Target, a putative Se/S carrier protein-like domain-containing protein from Eubacteriales: MEYYYAGVEIRSHAFILERRLKDEGIKCEITYMPRELMTDLCNLGVRFQHENLRKAIDIIRHLGLPGCKLYKEVVTPDRLYYYDIHV

Starting antibody Fv: VH: QVQLVQSGAEVKKPGSSVKVSCKASGGYISYSIISWVRQAPGQGLEWMGWIMPARGTTNYAQKFQGRVIITADESSNTAYMELNSLKSEDTAVYYCAKNIPVRTNSVIITDFSILQIWGQGTMVTVSS VL: DIVLTQTPLSLPVSLGDQASISCRSSQSLLDSDGNINLHWYLQKPGQSPKLLIYKASNRESGVPDRFSGSGSGTDFTLKISRVEAEDLGVYFCSQYSDDERYTFGAGTKLELK

At the site, the third heavy-chain loop, CDR-H3, pairs backbone to backbone with target residues Asp78, Leu80, Tyr82 and Asp84, much like an extra β-strand. CDR-H1 reaches Tyr5, Pro34 and helical Arg35, CDR-H2 meets Glu73 and Val75, and the light chain sits near Pro77, Asp78 and Arg79.

Antibody residues carry H: or L: and are numbered sequentially along each chain; target residues have no prefix. Every structure and binding effect here is computed, not measured.

## Variant 1: H:Arg55Phe

H:Arg55Phe is predicted to weaken binding greatly. In CDR-H2, the arginine forms a salt bridge with Glu73 and rests against Val75. Phenylalanine cannot pair with a carboxylate, which may be why no reliable complex emerges.

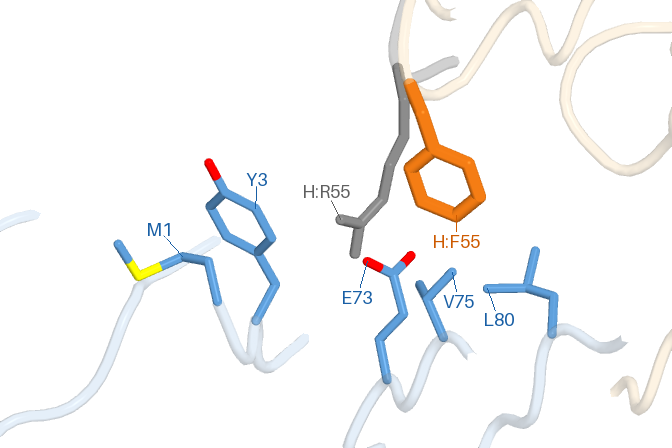
H:Arg55Phe overlaid on the earlier pose near Glu73 and Val75, with the old side chain gray, the new one orange and target residues blue. The close-ups each come from a single predicted structure, whose polar contacts are dashed; the text counts only contacts that most of the models share.

## Variant 2: H:Asn99Gln + H:Thr110Gly + L:Ala56Glu

Together, H:Asn99Gln + H:Thr110Gly + L:Ala56Glu are predicted to be deleterious. Of the original residues, only H:Thr110 holds a steady contact, a backbone hydrogen bond with Leu80. Glycine could loosen that pairing, but the pose is uncertain and the substitutions cannot be separated.

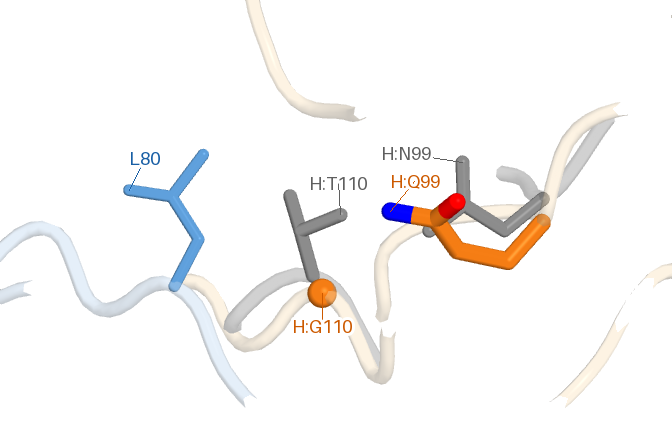
H:Thr110Gly and H:Asn99Gln, shown with Leu80.

## Variant 3: H:Arg55Val + L:Asp31Thr + L:Asn35Trp

The prediction for H:Arg55Val + L:Asp31Thr + L:Asn35Trp is much weaker binding. Removing L:Asp31 should ease repulsion from Asp78, but the Glu73 salt bridge goes too, as does the asparagine that hydrogen-bonds to Arg79. No dependable pose remains.

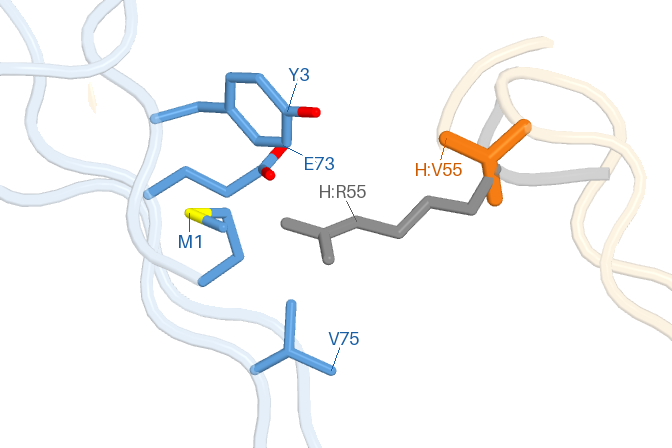
H:Arg55Val laid onto the earlier pose near Glu73 and Val75.

## Variant 4: H:Arg55Ser + H:Ser106Ala + L:Asp31Tyr

H:Arg55Ser + H:Ser106Ala + L:Asp31Tyr is predicted to be strongly deleterious, and its placement is unresolved. H:Ser106 bonds to Asp84 through backbone atoms, which alanine retains, and L:Asp31Tyr removes a charge near Asp78. Losing the arginine that pairs with Glu73 is again a plausible cause.

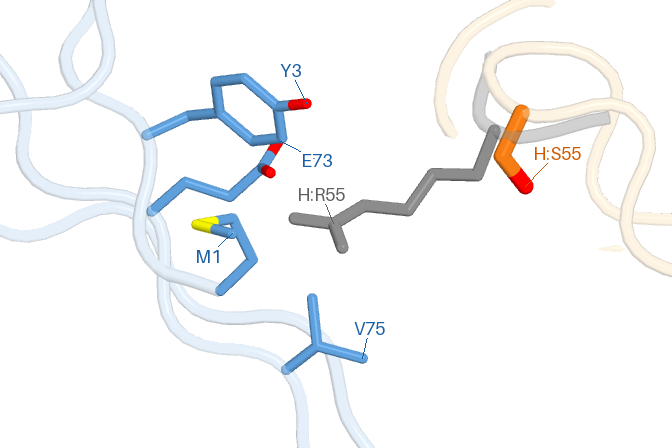
H:Arg55Ser superimposed on the earlier pose near Glu73 and Val75.

## Variant 5: H:Val107Ile

H:Val107Ile is predicted to weaken binding. The valine, in CDR-H3, lies against Tyr81 and Tyr83. Isoleucine adds just one carbon, yet the model cannot settle on a pose, suggesting little spare room beside those rings.

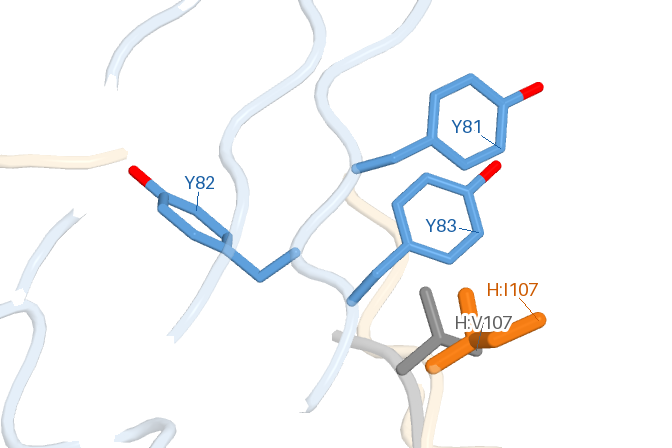
H:Val107Ile beside Tyr81, Tyr82 and Tyr83.

## Variant 6: H:Thr110Glu

With H:Thr110Glu, predicted binding drops sharply. Threonine's branched side chain suits the extended backbone that pairs with Leu80. Glutamate lacks that branching and could bring negative charge close to Glu36, though no trustworthy structure is available to check this.

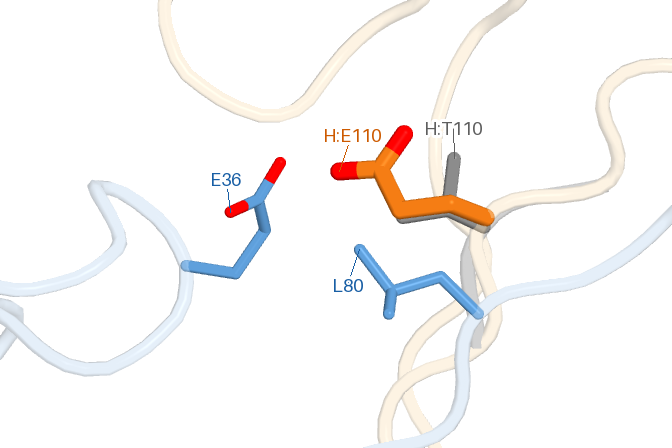
H:Thr110Glu with Glu36 and Leu80.

## Variant 7: H:Arg103Ile

H:Arg103Ile is predicted to be highly deleterious. This CDR-H3 arginine forms a salt bridge with Asp84, at one end of the paired strand. Isoleucine cannot replace it and docking becomes uncertain, so the bridge probably helps anchor the loop.

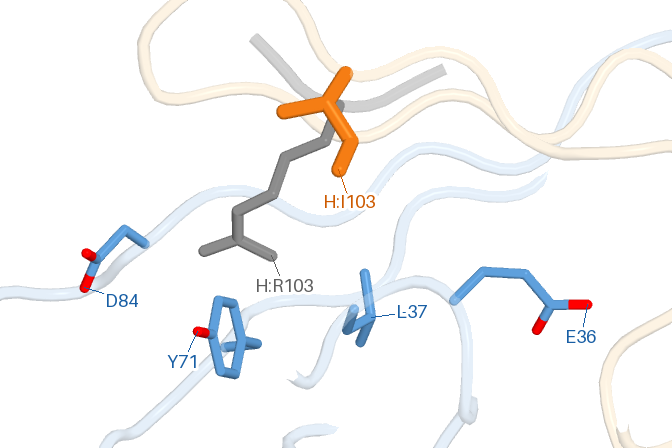
H:Arg103Ile near Glu36, Leu37 and Asp84.

## Variant 8: H:Arg55Tyr + H:Phe112Tyr + L:Asp31Asn

Binding is predicted to weaken greatly with H:Arg55Tyr + H:Phe112Tyr + L:Asp31Asn. The set removes the Glu73 salt bridge, adds a hydroxyl to the ring lying against Pro77 through Leu80, and neutralizes a charge near Asp78. No clear pose results. Since replacing H:Arg55 is costly even alone, this says little about the other substitutions.

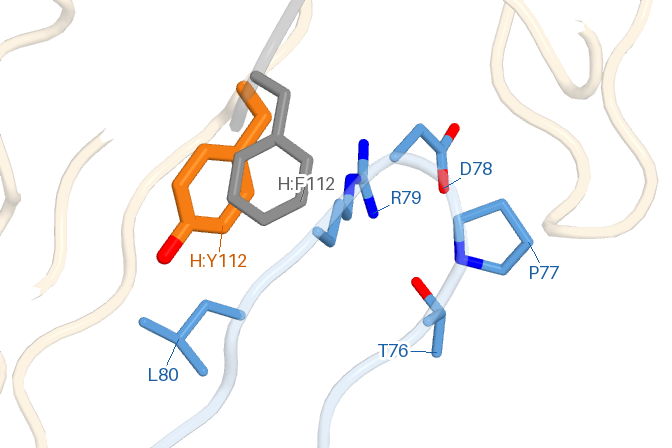
H:Phe112Tyr overlaid on the earlier pose beside Thr76 through Leu80.

## Variant 9: H:Tyr31Arg

H:Tyr31Arg is predicted to be strongly beneficial and becomes the running best. The CDR-H1 tyrosine hydrogen-bonds to Tyr5 and touches Tyr5, Pro34 and Tyr82. Arginine keeps that hydrogen bond, adds one to Tyr82, packs against Pro34, Leu80 and Tyr82, and forms a salt bridge with Glu73.

A long stem with a charged tip seems well suited to this mix of nonpolar surface and nearby acid. Elsewhere, L:Asn37 loses its hydrogen bond to Asp78.

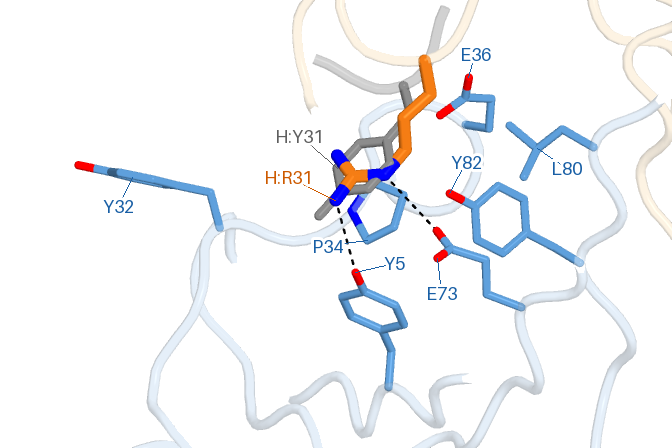
H:Tyr31Arg among Tyr5, Pro34, Glu73, Leu80 and Tyr82.

## Variant 10: H:Thr110Ile

On this new background, H:Thr110Ile is predicted to weaken binding substantially. Isoleucine retains the Leu80 backbone bond and adds packing against Glu36, Leu80 and Tyr82, while L:Asn37 regains its bond to Asp78. However, H:Arg103 and H:Ser106 lose their salt bridge and packing, respectively, with Asp84, and H:Asp111 approaches the like-charged Asp78. The local gain may come at the expense of the whole loop's fit.

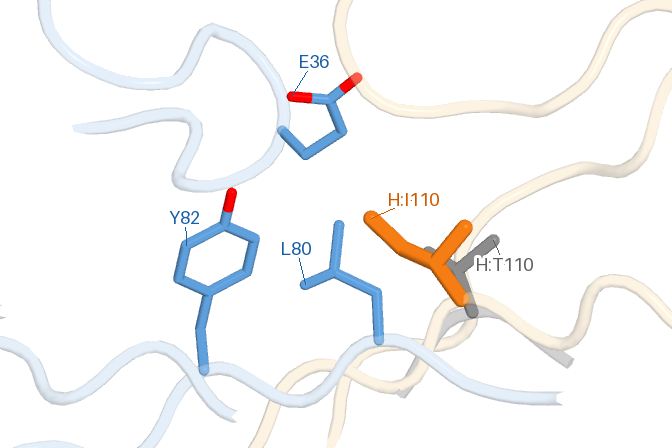
H:Thr110Ile with Glu36, Leu80 and Tyr82.

## Variant 11: H:Tyr28Met

H:Tyr28Met is predicted to be deleterious. Both side chains rest on Arg35 from CDR-H1, so the contacts do not explain the difference. A flat ring may simply support arginine better than a flexible chain does.

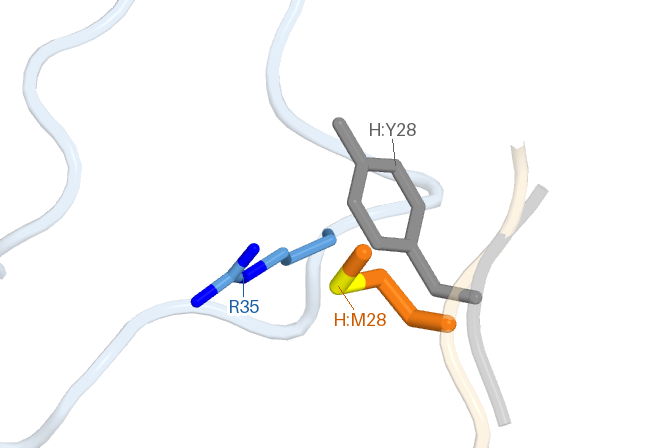
H:Tyr28Met next to Arg35.

## Variant 12: H:Ser113Asn

A large loss of binding is predicted for H:Ser113Asn. This CDR-H3 serine only grazes Asp78, yet the variant has no convincing pose. Contacts offer little explanation, although the loop's shape may depend on a small residue here.

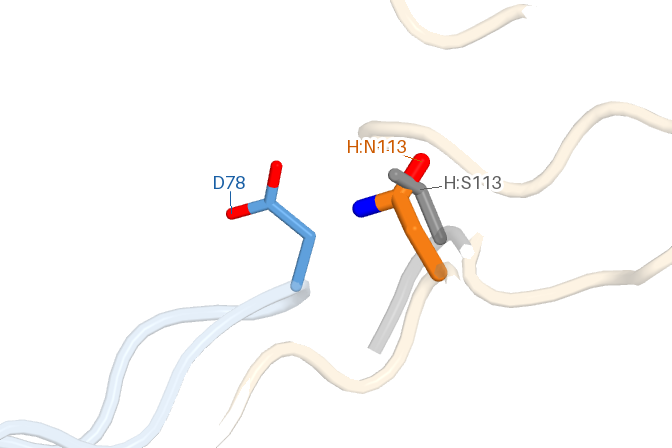
H:Ser113Asn near Asp78.

## Variant 13: H:Ser106Tyr + L:Tyr96Leu + L:Glu100Tyr

H:Ser106Tyr + L:Tyr96Leu + L:Glu100Tyr is predicted to weaken binding severely. It puts a bulky ring beside Asp84, removes the hydroxyl that bonds to Pro77's backbone, and replaces a glutamate touching Pro77. Both ends of the site are altered, and without a reliable model no single substitution can be blamed.

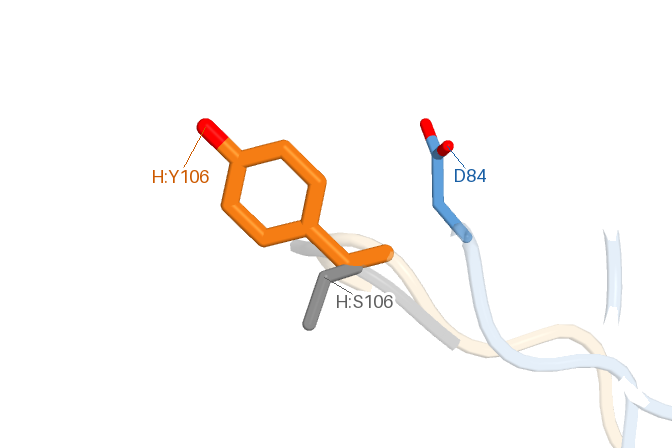
H:Ser106Tyr beside Asp84.

## Variant 14: H:Ile108Leu

H:Ile108Leu is predicted to strengthen binding and joins H:Tyr31Arg in the running best. Isoleucine packs against Glu36, whereas leucine also reaches Leu37 and Tyr82 while keeping the Tyr82 backbone bond. Branching farther from the backbone apparently fits better between the target's helix and strand. H:Arg31 also gains a backbone hydrogen bond to Glu36, although H:Ser106 stops packing on Asp84 and L:Tyr96 on Asp78.

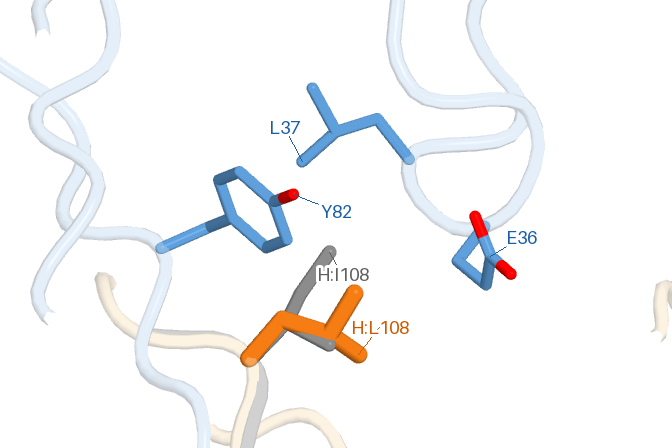
H:Ile108Leu with Glu36, Leu37 and Tyr82.

## Variant 15: H:Ile33Arg + H:Thr110Ile + H:Phe112Trp

H:Ile33Arg + H:Thr110Ile + H:Phe112Trp is predicted to be beneficial, and all three are carried forward. In CDR-H1, H:Arg33 hydrogen-bonds to Pro77's backbone, where isoleucine had no stable contact. H:Ile110 adds packing on Glu36 and Leu80, and the larger H:Trp112 ring extends to Val75. Both preserve their backbone bonds.

In exchange, H:Arg31 loses its Glu73 salt bridge and L:Asn35 its hydrogen bond to Arg79. Like charges also approach: H:Arg55 to Arg47, and H:Asp111 and L:Asp33 to Asp78. Credit belongs to the set, since H:Thr110Ile was deleterious earlier and may be either helped or merely outweighed here.

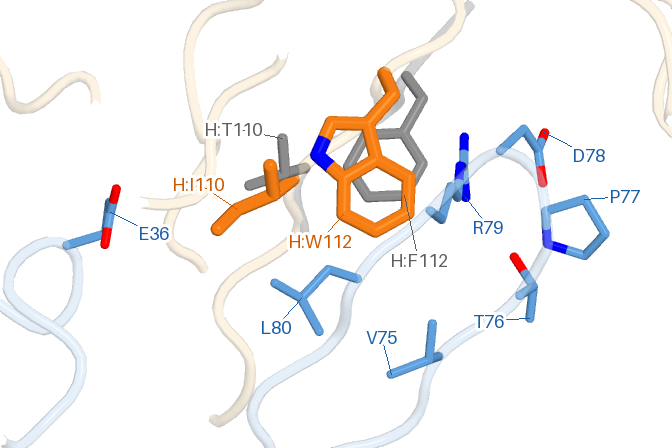
H:Phe112Trp and H:Thr110Ile with Glu36 and Val75 through Leu80.

## Variant 16: H:Ser30His

H:Ser30His is predicted to weaken binding. The CDR-H1 serine makes a backbone hydrogen bond to Glu36, which histidine only brushes. H:Arg31 gains a salt bridge with Glu36 and H:Arg55 moves clear of Arg47, but H:Tyr28 loses its Glu36 packing. The bulkier residue may disturb how the loop sits on the helix.

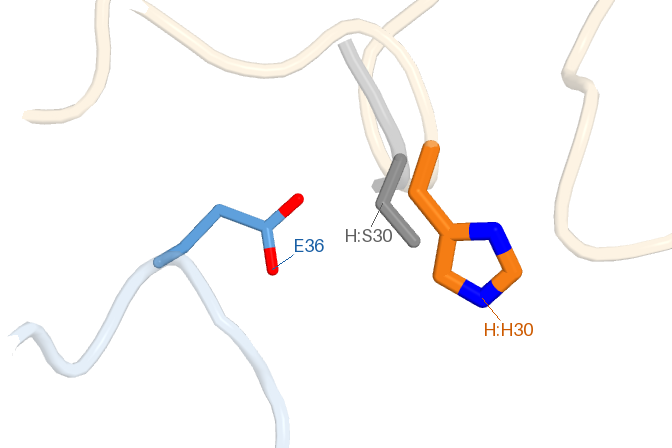
H:Ser30His near Glu36.

## Variant 17: H:Ile110Gly

H:Ile110Gly is predicted to be strongly deleterious. Glycine removes the side chain that packs on Glu36 and Leu80, and the pose becomes uncertain. Added flexibility probably also undermines the backbone pairing with Leu80.

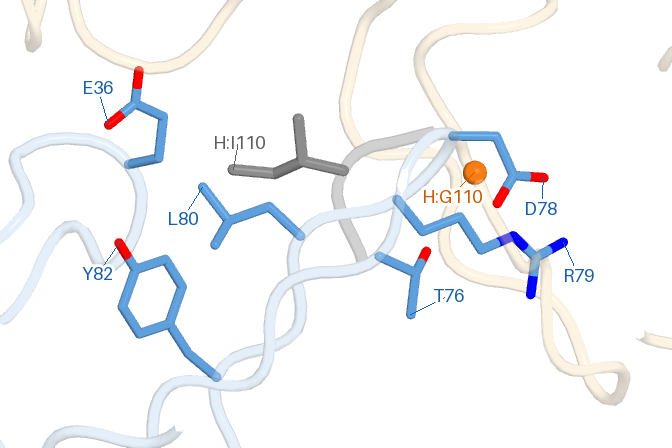
H:Ile110Gly laid onto the earlier pose near Glu36, Leu80 and Tyr82.

## What the target wants

The best design overall is variant 15, carrying H:Tyr31Arg + H:Ile33Arg + H:Ile108Leu + H:Thr110Ile + H:Phe112Trp. It is predicted to bind far better than the start, with a confidently modelled interface.

Final sequences: VH: QVQLVQSGAEVKKPGSSVKVSCKASGGYISRSRISWVRQAPGQGLEWMGWIMPARGTTNYAQKFQGRVIITADESSNTAYMELNSLKSEDTAVYYCAKNIPVRTNSVLIIDWSILQIWGQGTMVTVSS VL: DIVLTQTPLSLPVSLGDQASISCRSSQSLLDSDGNINLHWYLQKPGQSPKLLIYKASNRESGVPDRFSGSGSGTDFTLKISRVEAEDLGVYFCSQYSDDERYTFGAGTKLELK

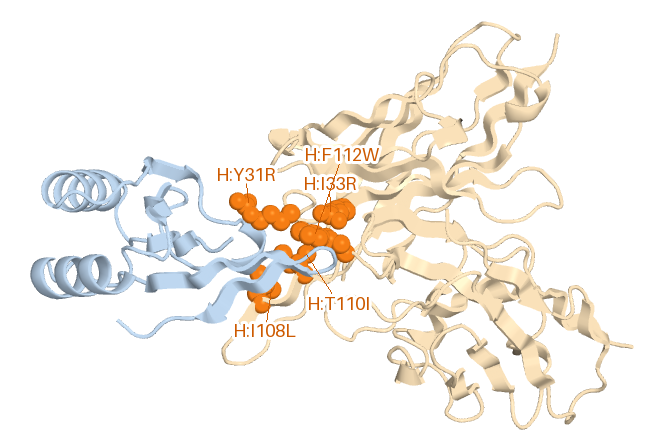
The final complex, with the target pale blue, the antibody pale orange and side chains that differ from the start as orange spheres.

The predictions favor a CDR-H3 that pairs through H:Ser106, H:Leu108, H:Ile110 and H:Trp112 with the backbone of Asp84, Tyr82, Leu80 and Asp78. Side-chain shape matters along it: H:Val107 suits Tyr81 and Tyr83, and H:Leu108 suits Leu37 and Tyr82. H:110 takes a β-branched residue, with isoleucine favored only in combination with H:Arg33 and H:Trp112.

Around that strand, they favor H:Arg55 for Glu73, H:Arg103 for Asp84, and H:Arg31 against Pro34, Glu36 and Tyr82. They also favor keeping aromatic H:Tyr28 on Arg35 and the small serines at H:30 and H:113.

The changes to avoid, by these predictions, are removing the arginine at H:55 or H:103, putting glycine or glutamate at H:110, and enlarging H:Val107. Extra local packing is not enough if it unsettles the rest of the loop.